Interviewer: The target is a bacterial Peptidase M15A C-terminal domain-containing protein, possibly a single domain of it: MSLDLSQNLSPNFKLIEFVVSQTAERRGIDNTPQQLEIDRLKILCETILEPARAALGSLRISSGYRCPELNSAIGGAKHSAHMQGYAADVIPLHVSRIEFAKWVARNAQFDQIILEFGTPGEPAWIHVSCDPRFRKQILRTAHGGYEFATL

The starting binder is a nanobody of 122 residues: EVQLVESGGGVVQPGGSLRLSCAASGFTFSRYVMTWYRQAAGIERELIASIVHHGDTYYVDSVKGRFTISRDNSENTMYLQMNSLRAEDTGLYYCAARNLYITGPRRERKYWGQGTLVTVSS

Structure prediction before any mutation:
């Protein structure tokens, strides 16, 4: 049974936004999630991304679900929440990435917010996750891994 | 009125099994993440297992393979099946509930049960 990528995960987010990957296409990697990962992405959308979008305007998803092969191909962490369907990398279209991260930290229930790459004041994107641990960790990329950050 | 009532605690020998229940009322159970916490004497409560409303689970390493969390949304009840119990599993077990669909100041509100005591001793 084929998966309908045009399905809505939530009113303003479609599954395709979380699974499309130029790397996967270029390398012939099948980045098809199972229903479990789709259900997790729905939760991420409903509890973090939709509220954030309503408050801050449109959000672009630069990466969502990554199968293990894709995660390895792009150099992702071995235990990435992207492989479980709990995470997305977000680029807001109408506010700064830091403003988006601050909004999520103050208003949503999350496991991790990671200010990834770029500069401390302008990370390349914001990683958000809703892993059921709900650790409320705020991190940034650092030499050799991640370190705690303040928003 | 929100209520969470744990039951099923007791005294058991090492290697034994217990099944804890958490009966919930006063909220839409299917919209909540349900969590078991354990508090040993002199230690802060620690999360040991969670189950989200669609059935996905998380376990801390010390209980993986021995404990199974589950929920029955039609009965508004969460369970913790505890097998291969060890002395270090002794403690007061609490259930907790958190609504993931609340944003803003009240998003961190968590409801707690009163706890049920599990004693693992020979």

Where do the two meet?

Designer: The site includes helical target residues such as D39, R40, I43, E46, T47 and P51, a stretch from A105 to Q109 where a helix gives way to a loop, and the loop residues Y86, P132, R133, F134 and K136. The nanobody reaches them mainly through its CDR2 and CDR3 loops. Numbering runs sequentially along each chain and follows no antibody scheme. The structures and the effects on binding are all computed, not measured, and may be mistaken.

Interviewer: Each variant is compared with its parent, the best design so far. What does Y to M at position 101, in CDR3, do?

Designer: It is predicted to destabilize the complex, so tyrosine stays. The binder's Y101 lies against target E46 and T47 and hydrogen-bonds to E46. The methionine variant has no reliable pose, so its contacts are unknown, but a flexible chain may be a poor substitute for a flat ring on this helix.

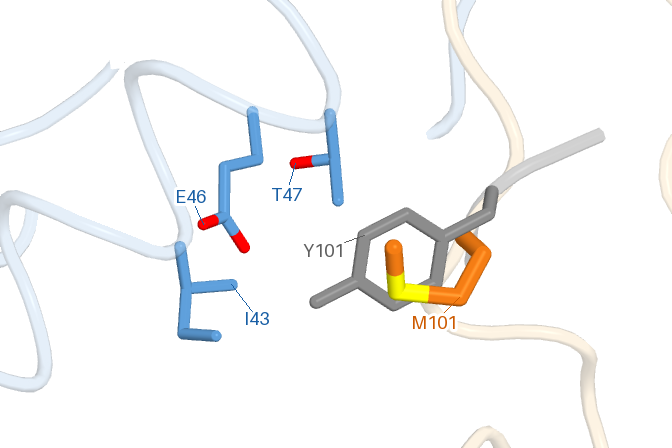
Y to M at position 101, laid onto the parent's pose, with the old side chain gray, the new one orange and target I43, E46 and T47 blue. Throughout, dashed lines are the polar contacts of just the one model drawn; the text follows the consensus of the predictions, so the two can differ.

Interviewer: What about V to I at position 52, in CDR2?

Designer: That mutation is computed to be favorable, and the variant becomes the parent. Both side chains rest on target P132, while binder L100 loses its packing against target Q109. Isoleucine's extra carbon may fill the space beside the proline more fully, though no new contact confirms it.

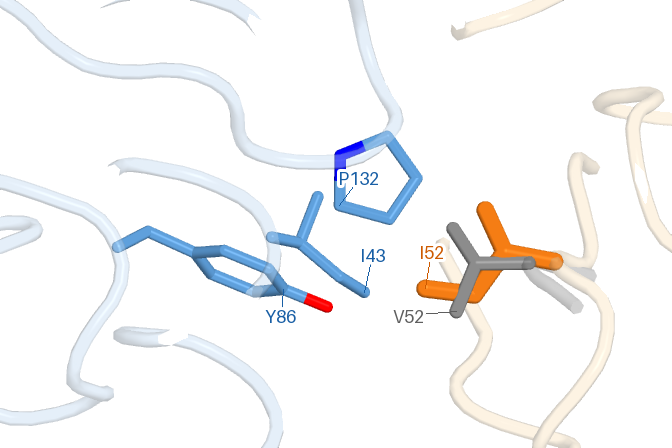
V to I at position 52, with target I43, Y86 and P132.

Interviewer: And I to L at the same position?

Designer: The predicted effect is neutral, and I52 is kept. Leucine also meets target P132, and binder L100 regains its contact with target Q109. The spot seems to accept either branching pattern in a hydrophobic side chain of this size.

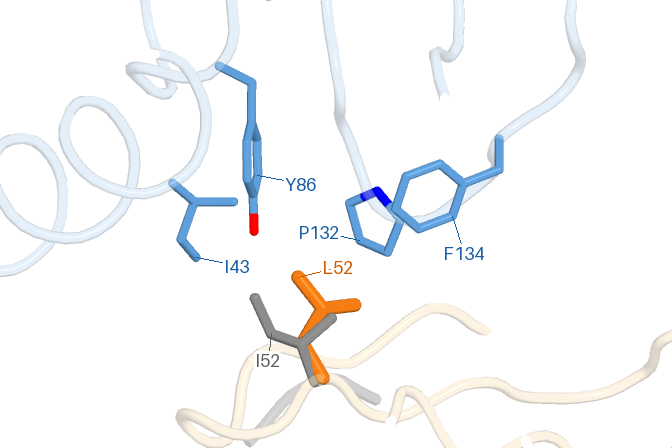
I to L at position 52, with target I43, Y86, P132 and F134.

Interviewer: How does H to I at position 54, also in CDR2, fare?

Designer: It is predicted to stabilize the complex greatly and is carried forward. In the parent, histidine leans only on target I43, whereas isoleucine reaches D39 and R40 as well. Those two are charged, but the carbon portions of their side chains can join I43 in a nonpolar patch, which probably suits isoleucine better than a polar ring.

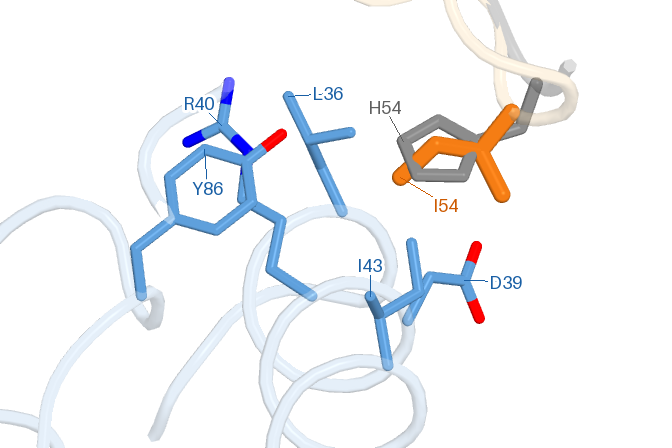
H to I at position 54, with target L36, D39, R40, I43 and Y86.

Interviewer: What happens with I to V at position 54?

Designer: Valine is computed to be unfavorable, so the parent keeps isoleucine. The contacts with target D39, R40 and I43 disappear, and nothing lasting replaces them. Since valine is also hydrophobic but one carbon smaller, reach appears to matter here.

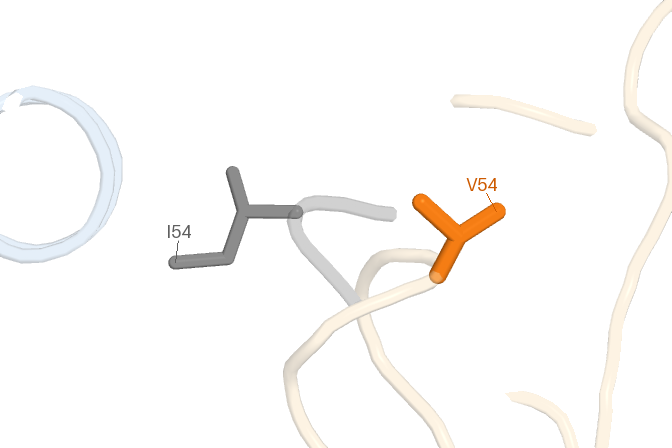
I to V at position 54, with the parent laid onto the variant's pose.

Interviewer: Back in CDR3, what about G to T at position 104?

Designer: This is predicted to destabilize the complex severely, and glycine stays. The backbone of binder G104 hydrogen-bonds to that of target N107, which threonine only grazes. Binder L100 and I102 also lose their backbone bonds to target Q109, and binder R107 its bond to target A105. New contacts from binder R98 and E108 to target Q109 do not compensate. The loop may need a shape or a close approach that a side chain prevents.

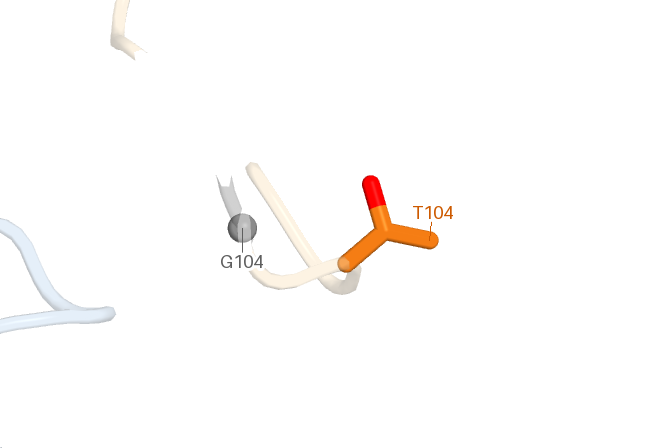
G to T at position 104, with the parent laid onto the variant's pose.

Interviewer: And R to Q at position 107 of the binder?

Designer: It is computed to be unfavorable and is set aside. This CDR3 arginine hydrogen-bonds to the backbone of target A105, R106 and A108, lies along target R106 through Q109, and bonds to Q109 through its own backbone. Its positive, hydrogen-donating tip plausibly suits the carbonyls exposed at the end of the helix. Glutamine, shorter and neutral, merely brushes target R106.

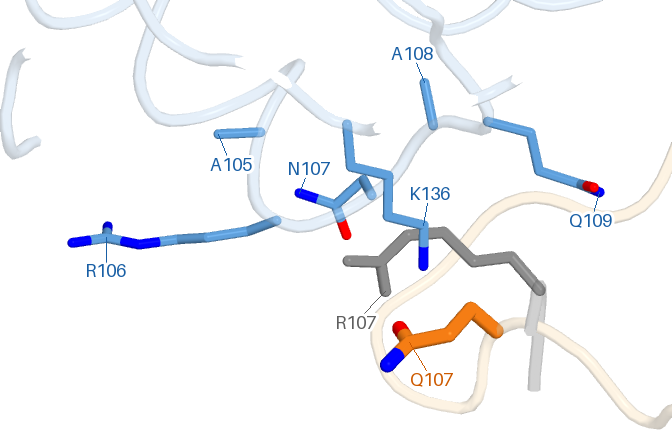
R to Q at position 107, with target A105 through Q109 and K136.

Interviewer: What does R to W at position 107 give?

Designer: Predicted stability is about unchanged, so arginine remains. Tryptophan gives up the arginine's hydrogen bonds and settles against target Q109 and K136. Binder Y101 also loses its bond to target E46, and binder E108 its packing on target K136. The broad ring may recover through surface contact what it loses in polar bonds.

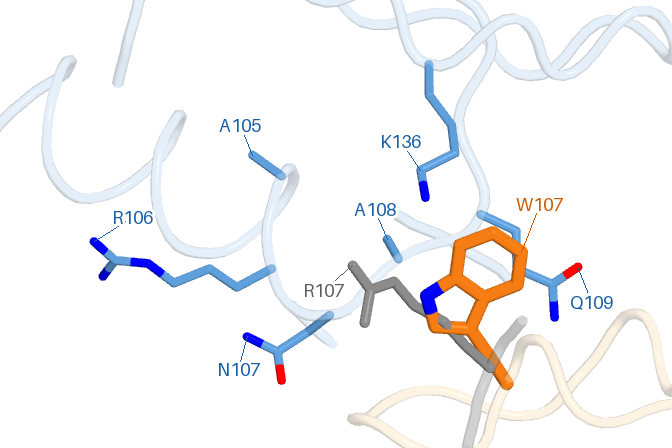
R to W at position 107, with target A105 through Q109 and K136.

Interviewer: How about S to G at position 50, in CDR2?

Designer: That variant is computed to be level with the parent, which keeps serine. Serine hardly reaches target P132, and glycine makes no consistent contact, so there seems little to lose locally. The bond from binder Y101 to target E46 drops out again without evident cost.

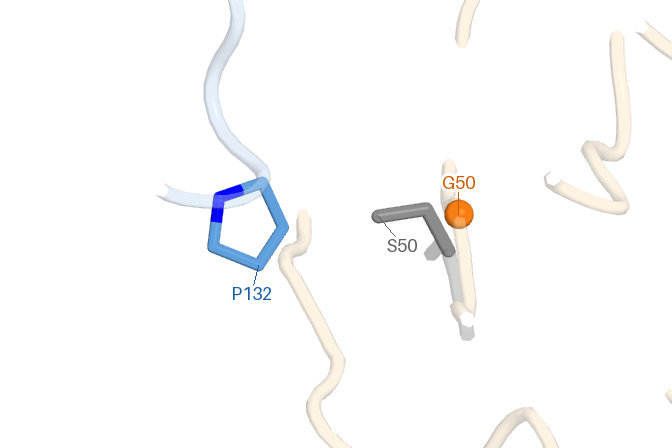
S to G at position 50, with target P132.

Interviewer: What comes of I to L at position 102, in CDR3?

Designer: Leucine is predicted to stabilize the complex, and this variant is the new parent. Either residue bonds to target Q109 through its backbone. Elsewhere there are only losses: binder L100 leaves target T47, binder Y101 loses its bond to target E46, and binder E108 stops packing against target K136. The contacts do not explain the gain.

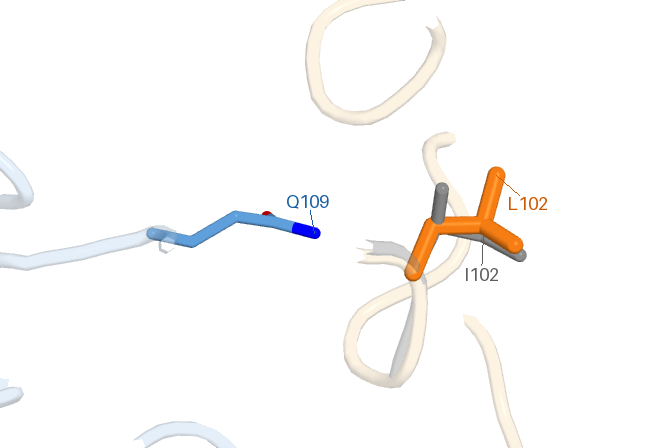
I to L at position 102, with target Q109.

Interviewer: And Y to F at position 101?

Designer: It is computed to make little difference, and tyrosine is retained. Both rings cover target E46 and T47, and in the variant binder R31 gains a salt bridge to target E46. The tyrosine in this parent already lacks its hydrogen bond, which suggests that the ring matters more than the hydroxyl.

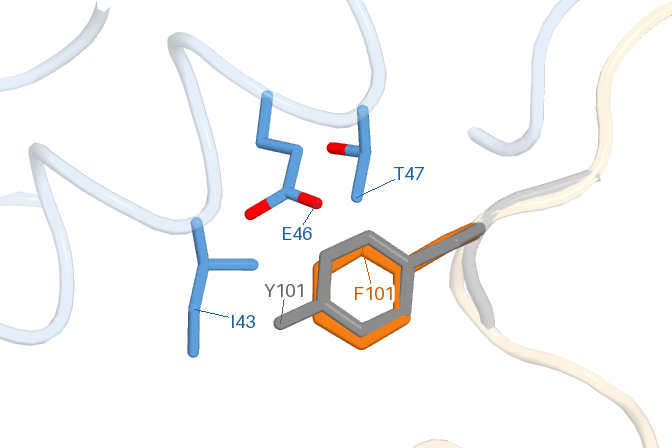
Y to F at position 101, with target I43, E46 and T47.

Interviewer: What is the effect of R to L at position 107?

Designer: The mutation is computed to be strongly unfavorable, so it is dropped. Leucine touches only target A108, and the arginine's hydrogen bonds are gone, although binder Y101 regains its bond to target E46. Being hydrophobic is apparently not enough, as leucine has neither arginine's donors nor tryptophan's breadth.

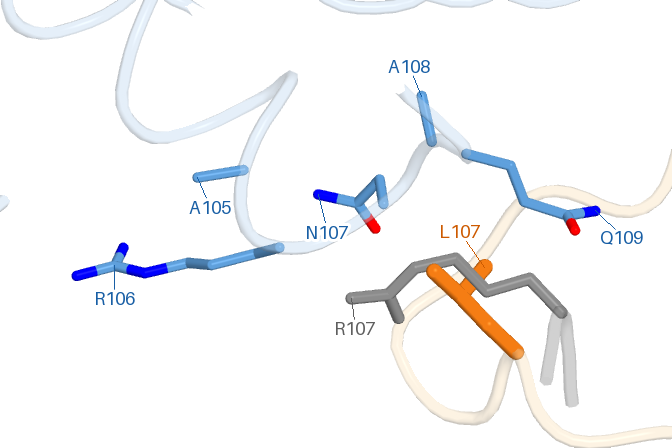
R to L at position 107, with target A105 through Q109.

Interviewer: What about G to N at position 104?

Designer: Asparagine is predicted to destabilize the complex sharply, and the parent stands. The backbone bond to target N107 dwindles to a glancing touch. Binder L100 loses its backbone bond to target Q109, and binder R107 its bonds to target A105 and R106, despite added packing by binder I54, R98 and P105. Asparagine can often adopt glycine-like backbone angles, so this result, alongside threonine's, suggests there is little room for a side chain.

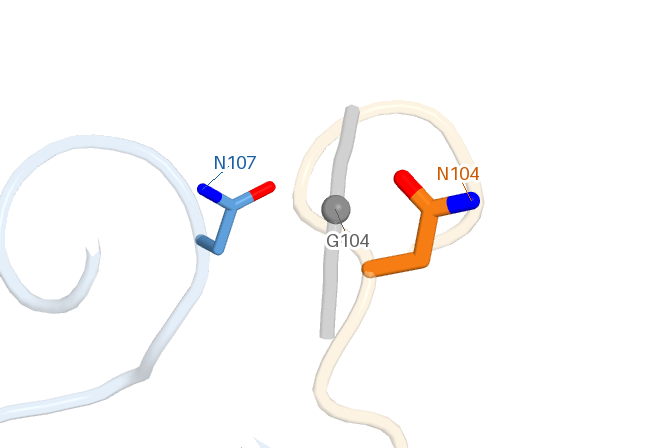
G to N at position 104, with target N107.

Interviewer: How does R to S at position 107 compare with the parent?

Designer: It is computed to be unfavorable, and arginine is kept. Serine contacts target Q109 but seems too short to reach the backbone groups that arginine bonds to. A gained contact between binder V33 and target F134 does not make up the difference. The contacts leave unclear why serine costs less than leucine.

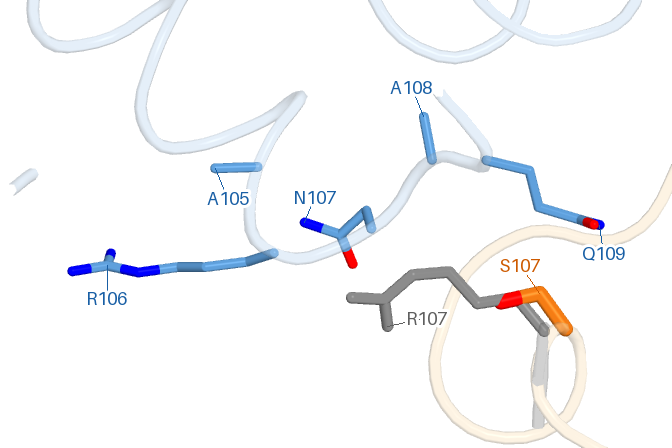
R to S at position 107, with target A105 through Q109.

Interviewer: And T to L at position 103, in CDR3?

Designer: That change is predicted to destabilize the complex, so threonine stays. Threonine sits on target P51, and leucine keeps that contact while adding target A108. Binder I54, Y101 and E108 gain contacts too, so the result has no obvious explanation in the contacts. Perhaps the small, beta-branched threonine supports the loop's shape better.

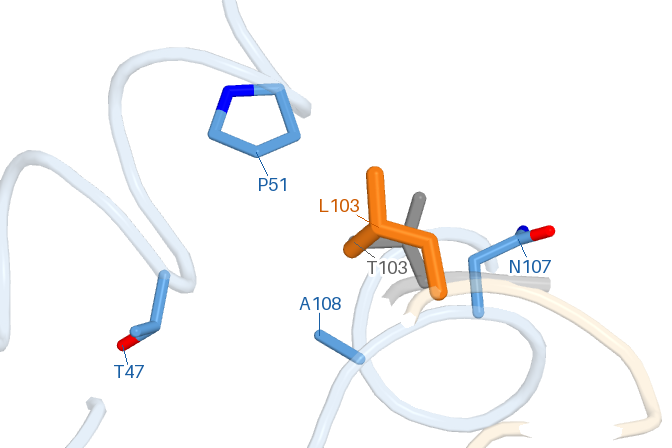
T to L at position 103, with target T47, P51, N107 and A108.

Interviewer: What does T to E at that position do?

Designer: Glutamate is computed to be highly unfavorable and is not kept. The variant cannot be placed on the target with confidence, so any reason is tentative. A long, charged side chain would plausibly fit poorly where threonine meets the nonpolar ring of target P51.

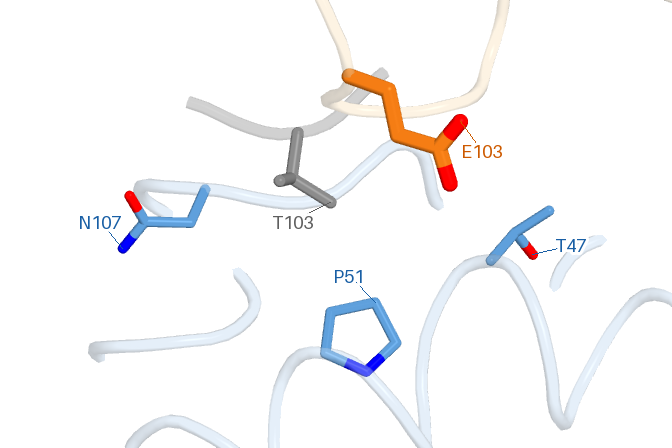
T to E at position 103, laid onto the parent's pose, with target T47, P51 and N107.

Interviewer: What about R to D at position 107?

Designer: It is predicted to destabilize the complex greatly, leaving the parent in place. Aspartate holds none of the arginine's contacts. Binder L100 and L102 lose their backbone bonds to target Q109, and binder E108 its salt bridge to target K136, while binder V33 and R98 gain some packing. A negative charge is probably repelled by the carbonyls at the helix end, unsettling the neighboring contacts.

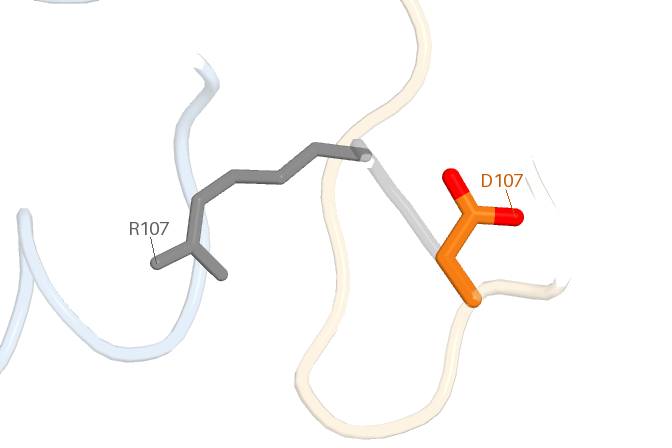
R to D at position 107, with the parent laid onto the variant's pose.

Interviewer: And Y to D at position 101?

Designer: This mutation is computed to be very unfavorable, so tyrosine remains. No dependable pose emerges for the variant. Aspartate removes the ring that covers target E46 and T47 and would put a negative charge near that glutamate, which may be why it costs more than methionine.

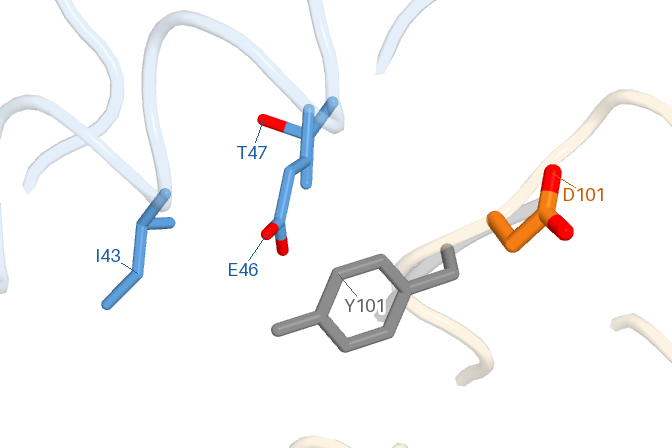
Y to D at position 101, with target I43, E46 and T47.

Interviewer: Which design comes out best overall?

Designer: The one combining V to I at position 52, H to I at position 54 and I to L at position 102. It is predicted to form a far more stable complex than the starting binder, and its interface is modelled with confidence. Its sequence is: EVQLVESGGGVVQPGGSLRLSCAASGFTFSRYVMTWYRQAAGIERELIASIIHIGDTYYVDSVKGRFTISRDNSENTMYLQMNSLRAEDTGLYYCAARNLYLTGPRRERKYWGQGTLVTVSS

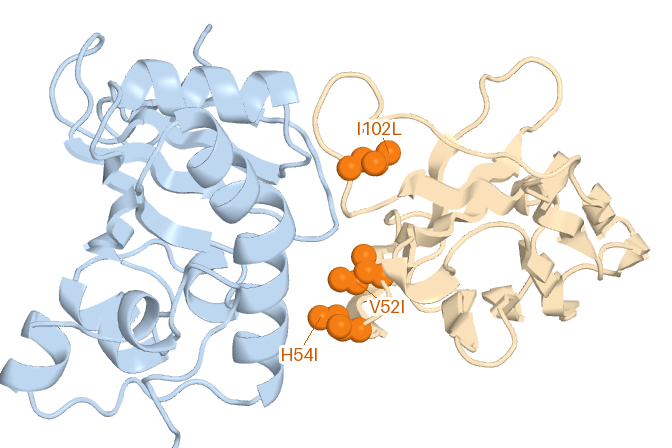
The whole final complex, with the target pale blue, the binder pale orange and the side chains that differ from the start as orange spheres.

Interviewer: So what does this target want from a binder?

Designer: In CDR2, the predictions favor hydrophobic side chains with enough reach: isoleucine at 54 against target I43, and isoleucine or leucine at 52 near target P132. Binder D56 adds a salt bridge to target R40 and a hydrogen bond to target Y86, though no variant tests it.

In CDR3, they favor a loop whose backbone bonds to target N107 and Q109, with leucine at 102 and glycine at 104. They also favor an aromatic ring at 101 over target E46 and T47, threonine at 103 on target P51, and arginine at 107 against the helix end, where tryptophan is the only comparable substitute seen. They argue against a side chain at 104, smaller residues at 54 or 107, a longer one at 103, and especially a negative charge at 101, 103 or 107.